User: The target is the trafficking protein particle complex subunit from Hepatospora eriocheir, possibly just one domain: MKSEIKEFYIVNESGNLIYSKTNKNLSKNDECILASSLTSLYEIAKEVLNSNNNSLFICMKENEISIYRTLTNLTFIFLAEGRVSENYFGKIYKKFSMCVLSNPFYNTNMTCDDFY

The starting minibinder is: SEEERIRRLKRRAIRIARILIDRLGFSYDFPVAMIASIFIAANGELDEEGIEEEEEEIAEEIEELSN

How does it sit?

Expert: Its first helix lies along the target helix bearing Ser37, Ile44 and Val48, while its second reaches target Ile58, Met60 and Ile65. The interface is mostly hydrophobic. Nothing here is measured; all structures and outcomes come from a prediction model.

User: The first step edits the binder with Arg5His and Phe30Leu. Arg5 hydrogen-bonds to target Glu47's backbone, and Phe30 touches target Leu79. What happens to binding?

Expert: Predicted binding stays put, so the start remains the baseline. His5 still bonds to Glu47, and Leu30 meets target Met60 instead, suggesting both positions have some latitude.

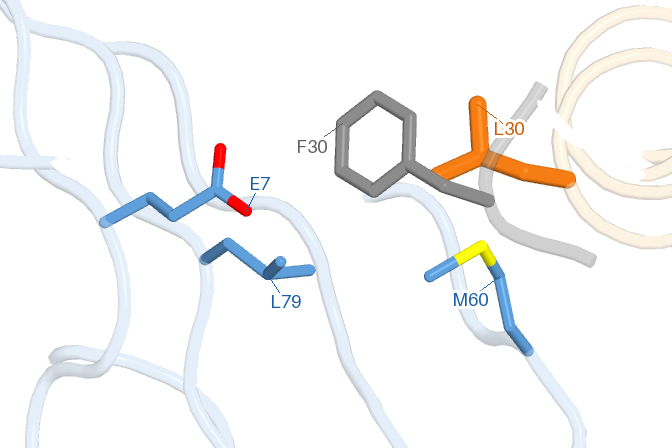
Phe30Leu near target Met60 and Leu79, with the old side chain gray, the new orange and target residues blue. In every panel, a dashed line is a polar contact in that particular model; the discussion ignores those that don't recur across predictions.

User: Leu9 touches target Ile44, Glu47 and Val48; Phe39 also touches Val48. Can I order Leu9Tyr with Phe39Leu without losing binding?

Expert: No, predicted binding drops. Tyr9 keeps those partners, but Leu39 and binder Ile6 lose Val48. Poorer coverage of that valine may be responsible.

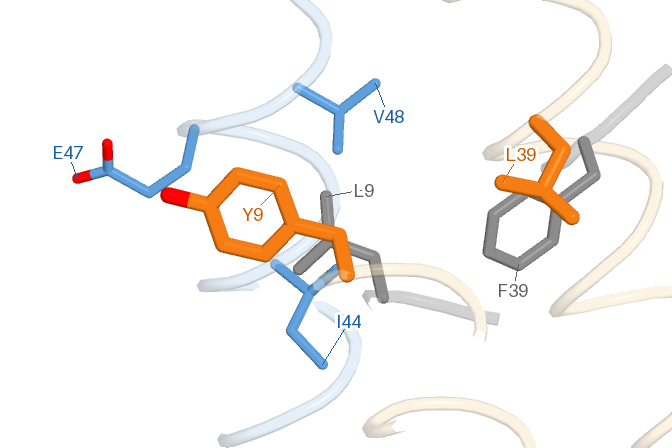
Leu9Tyr and Phe39Leu beside target Ile44, Glu47 and Val48.

User: After Phe30Leu and Phe39Glu, replacing rings against target Leu79 and Val48, does binding go down?

Expert: Yes, sharply in the prediction, with no reliable pose. Leu30 is tolerated earlier, so suspicion falls on placing a charge against hydrophobic Val48.

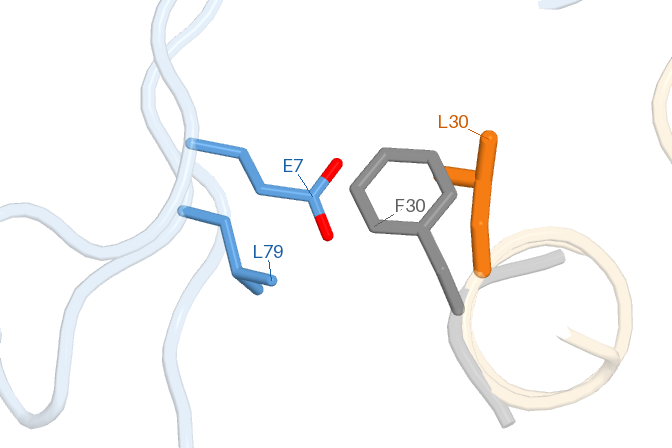
Phe30Leu overlaid on the earlier pose, near target Glu7 and Leu79.

User: Ala13 grazes target Leu41 and Ile44; binder Ser37 touches target Ile58. Might Ala13Phe with Ser37Leu bind more poorly?

Expert: Yes, far poorer binding is expected, and the placement becomes uncertain. Either larger side chain could crowd the interface.

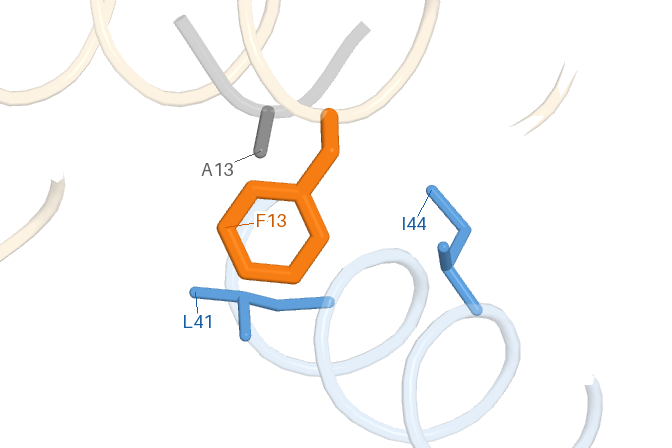
Ala13Phe beside target Leu41 and Ile44.

User: Arg12 rests on target Ile44, and Phe39 on target Val48. What do Arg12Thr and Phe39Leu do?

Expert: Predicted binding falls steeply, leaving no dependable pose. Both side chains shorten, perhaps uncovering that hydrophobic patch.

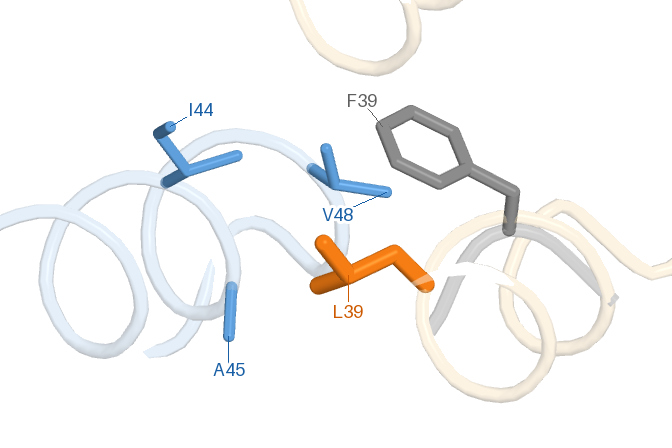
Phe39Leu overlaid on the earlier pose, near target Ile44, Ala45 and Val48.

User: Phe30 touches target Leu79, while Glu64, in the binder's third helix, has no lasting contact. Are Phe30Glu and Glu64Ala safe to order?

Expert: Yes, binding should improve, making this the baseline. Glu30 only brushes target Met60, Ala64 stays clear, and binder Met34 loses target Leu41. These contacts don't explain the gain.

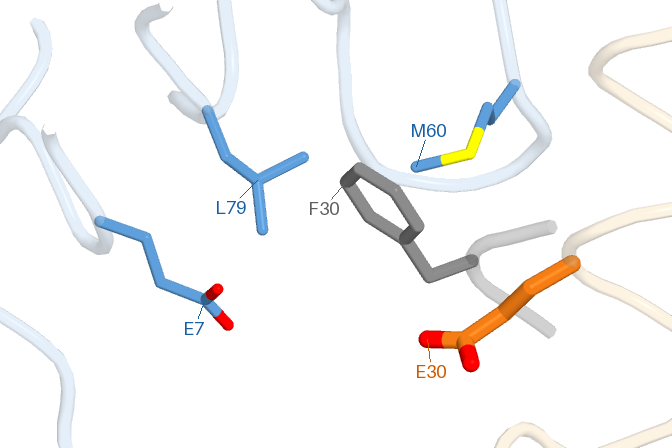
Phe30Glu near target Glu7, Met60 and Leu79.

User: Arg5 bonds to target Glu47; Ile16 lies against target Ser37, Ser40 and Leu41. Does binding decline after Arg5Gly and Ile16Asn?

Expert: Yes, the predicted decline is large. Gly5 loses contact, while Asn16 hydrogen-bonds to both serines and still touches Leu41. Those bonds may not repay burying a polar group, and glycine may loosen the helix.

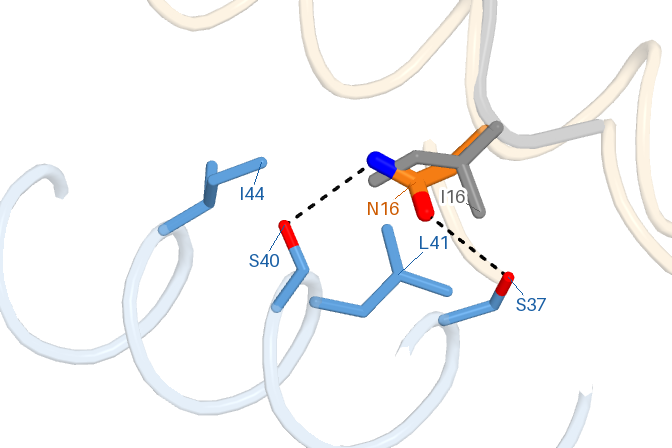
Ile16Asn among target Ser37, Ser40, Leu41 and Ile44.

User: Leu24, in a binder loop, touches target Asp30, Ile33 and Leu34; Ala33 touches target Met60. Might Leu24Ala with Ala33Arg weaken binding?

Expert: No, it should be similar, and the baseline stands. Ala24 keeps only Leu34, while Arg33 reaches target Met60 and Lys61. Binder Leu20 gains target Leu38, but binder Ser37 loses a hydrogen bond to target Cys59. Gains and losses may cancel.

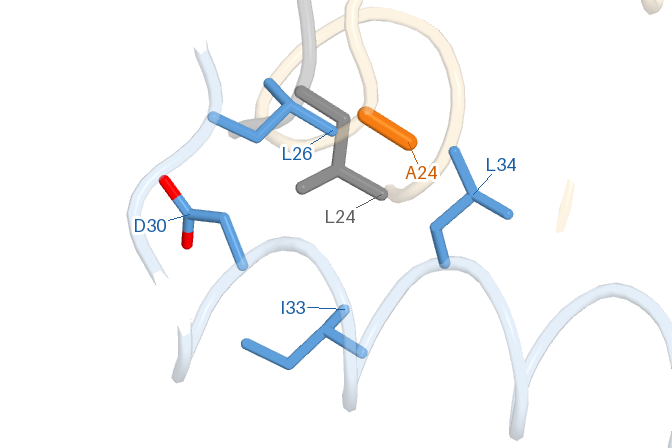
Leu24Ala near target Leu26, Asp30, Ile33 and Leu34.

User: What happens with Leu24Gly alone, removing that side chain from target Asp30, Ile33 and Leu34?

Expert: Predicted binding increases, and this becomes the baseline. Gly24 hardly meets the target, but binder Leu20, Arg23 and Phe26 gain packing against target Leu38, Asp30 and Met60, respectively. A smaller, more flexible loop residue probably lets its neighbours settle closer.

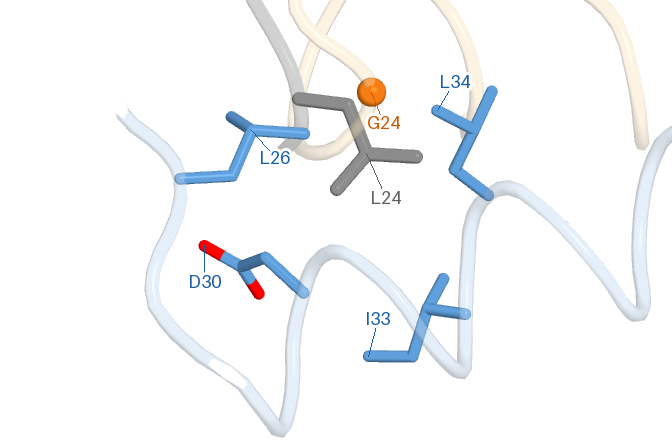
Leu24Gly near target Leu26, Asp30, Ile33 and Leu34.

User: Ala33 touches target Met60; Met34 now nestles among target Leu41, Ile58, Met60 and Ile65. Can I order Ala33Arg with Met34Gln without a loss?

Expert: No, binding likely drops. Arg33 makes no stable contact, and Gln34 keeps only Ile58 and Met60. A polar amide probably suits this greasy pocket poorly.

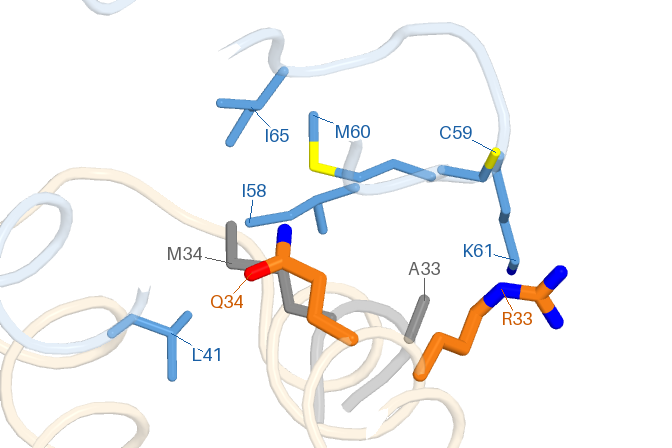
Met34Gln and Ala33Arg near target Leu41, Ile58, Met60, Lys61 and Ile65.

User: Does binding go down with only Met34Gln, in that same pocket?

Expert: Yes, a large drop is predicted. Gln34 retains target Leu41 and Ile58, while binder Phe26 shifts from target Lys24 and Leu79 to Ile65. This isolates the glutamine's cost: similar length apparently cannot replace methionine's hydrophobicity.

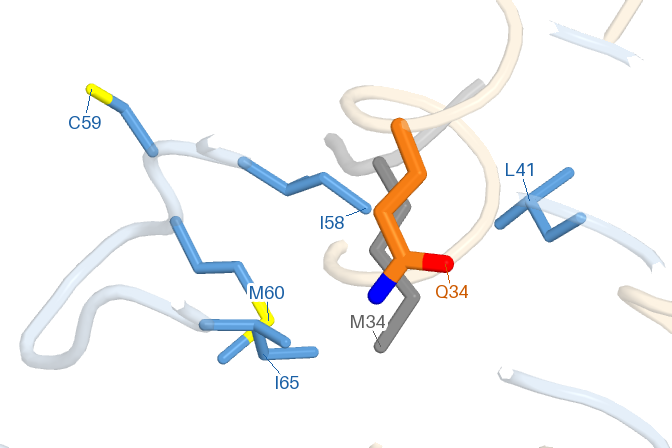
Met34Gln among target Leu41, Ile58, Met60 and Ile65.

User: Ala33 touches target Met60, and loop residue Leu46 has no regular partner. Might Ala33Arg with Leu46Glu bind more poorly?

Expert: No, similar binding is expected, so the baseline stays. Glu46 remains clear. Arg33 touches Met60 and target Lys61, whose like charge may offset the added packing.

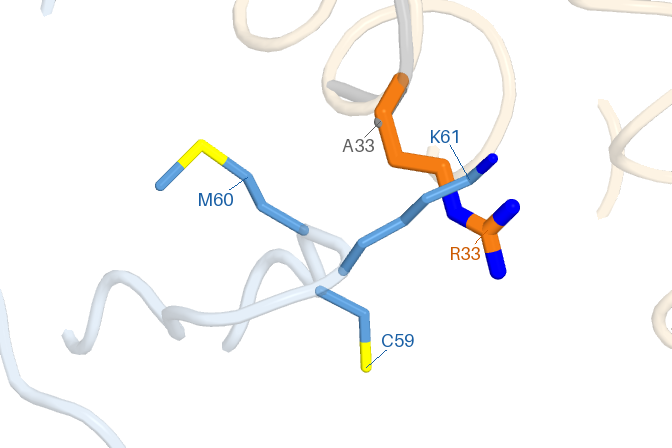
Ala33Arg near target Cys59, Met60 and Lys61.

User: Met34 fills its hydrophobic pocket, and binder Ser37 skims target Ile58 and Cys59. What follows from Met34Gln with Ser37Val?

Expert: Predicted binding decreases greatly. Gln34 holds only Ile58, and Val37 makes no lasting contact. Glutamine alone could account for this, leaving valine's effect unclear.

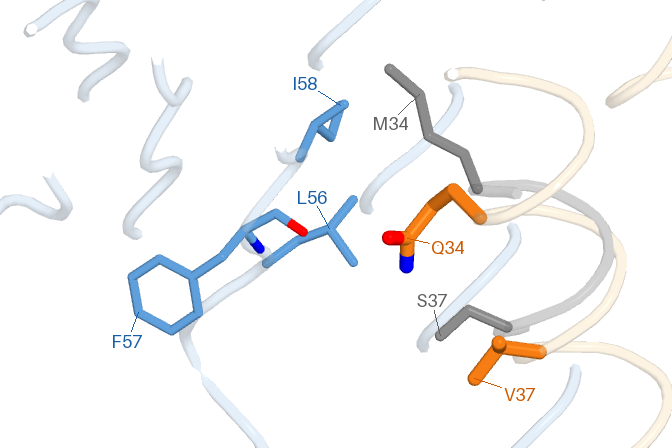
Met34Gln and Ser37Val near target Leu56, Phe57 and Ile58, with the old binder overlaid on the new pose.

User: Leu9 touches target Ile44, Glu47 and Val48; Ile35 grazes target Leu41. Can I order Leu9Met with Ile35Val without losing binding?

Expert: Yes, binding should improve, and both edits enter the baseline. Met9 keeps Ile44 and Val48, Val35 loses contact, and binder Ile38 leaves Val48. Flexible methionine may fit better, though neither edit can be credited alone.

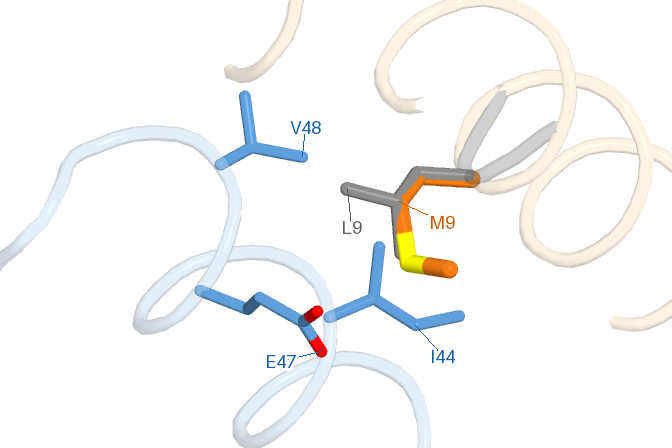
Leu9Met beside target Ile44, Glu47 and Val48.

User: Gly24 brushes target Lys24, Leu26 and Leu34, and Ala41 brushes target Leu49. Does binding fall after Gly24Leu and Ala41Asn?

Expert: Yes, heavily in the prediction. Leu24 regains its original partners, but binder Leu20 loses target Leu34, Ser37 and Leu38, suggesting loop bulk pushes it away. Asn41 still just brushes Leu49, and may share the blame.

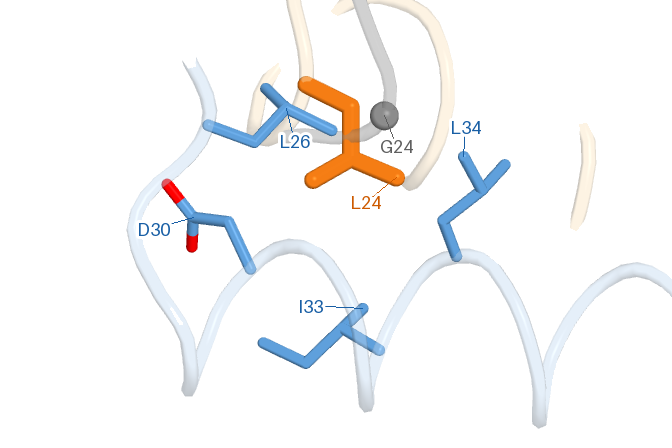
Gly24Leu near target Leu26, Asp30, Ile33 and Leu34.

User: Met9 touches target Ile44 and Val48, while Ala64 has no steady partner. Might Met9Leu with Ala64Glu bind more poorly?

Expert: Yes, poorer binding is expected. Leu9 regains target Glu47, binder Ile38 regains Val48, and Glu64 stays clear. The contacts don't explain the loss, but each edit reverses part of an earlier gain.

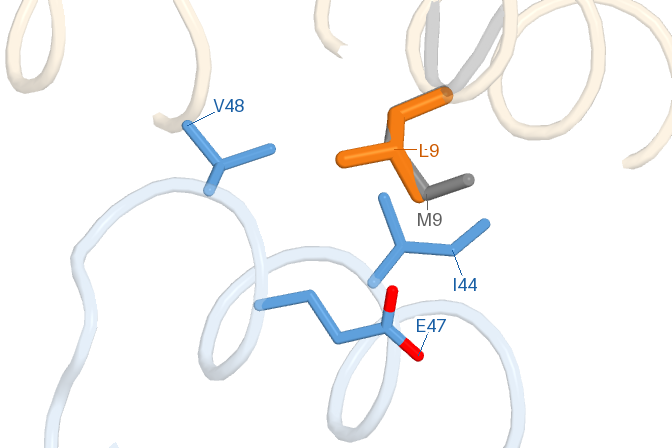
Met9Leu beside target Ile44, Glu47 and Val48.

User: Which design comes out best, and what does this target want?

Expert: The best carries Leu9Met, Leu24Gly, Phe30Glu, Ile35Val and Glu64Ala, with a confidently modelled interface and far better predicted binding than the start: SEEERIRRMKRRAIRIARILIDRGGFSYDEPVAMVASIFIAANGELDEEGIEEEEEEIAEEIEALSN

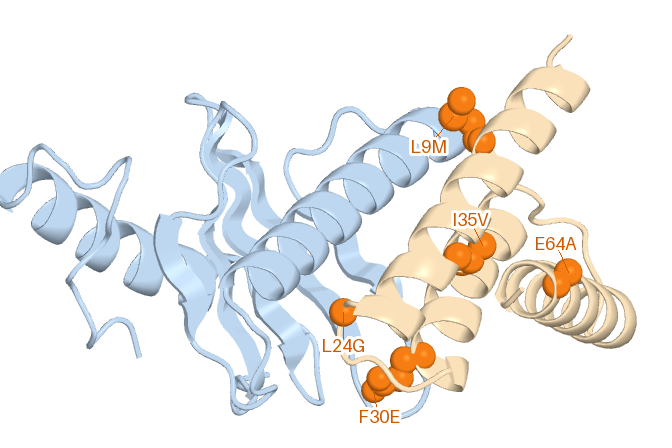
The final complex, with the target pale blue, the binder pale orange and changed side chains as orange spheres.

The predictions favor a hydrophobic core: binder Met34 among target Leu41, Ile58, Met60 and Ile65; Met9 and Phe39 over target Val48; and Ile16 and Leu20 along the helix around target Ser37. At the edges, binder Arg5 and Arg23 form salt bridges with target Glu47 and Asp30.

They also favor glycine at binder position 24, apparently making room for its neighbours, while positions 30 and 33 tolerate charge. The clearest thing to avoid is polar glutamine at 34. Paired edits also caution against polarity at 16, replacing Phe39, shortening Arg12, and adding bulk at 13, 37 or 41.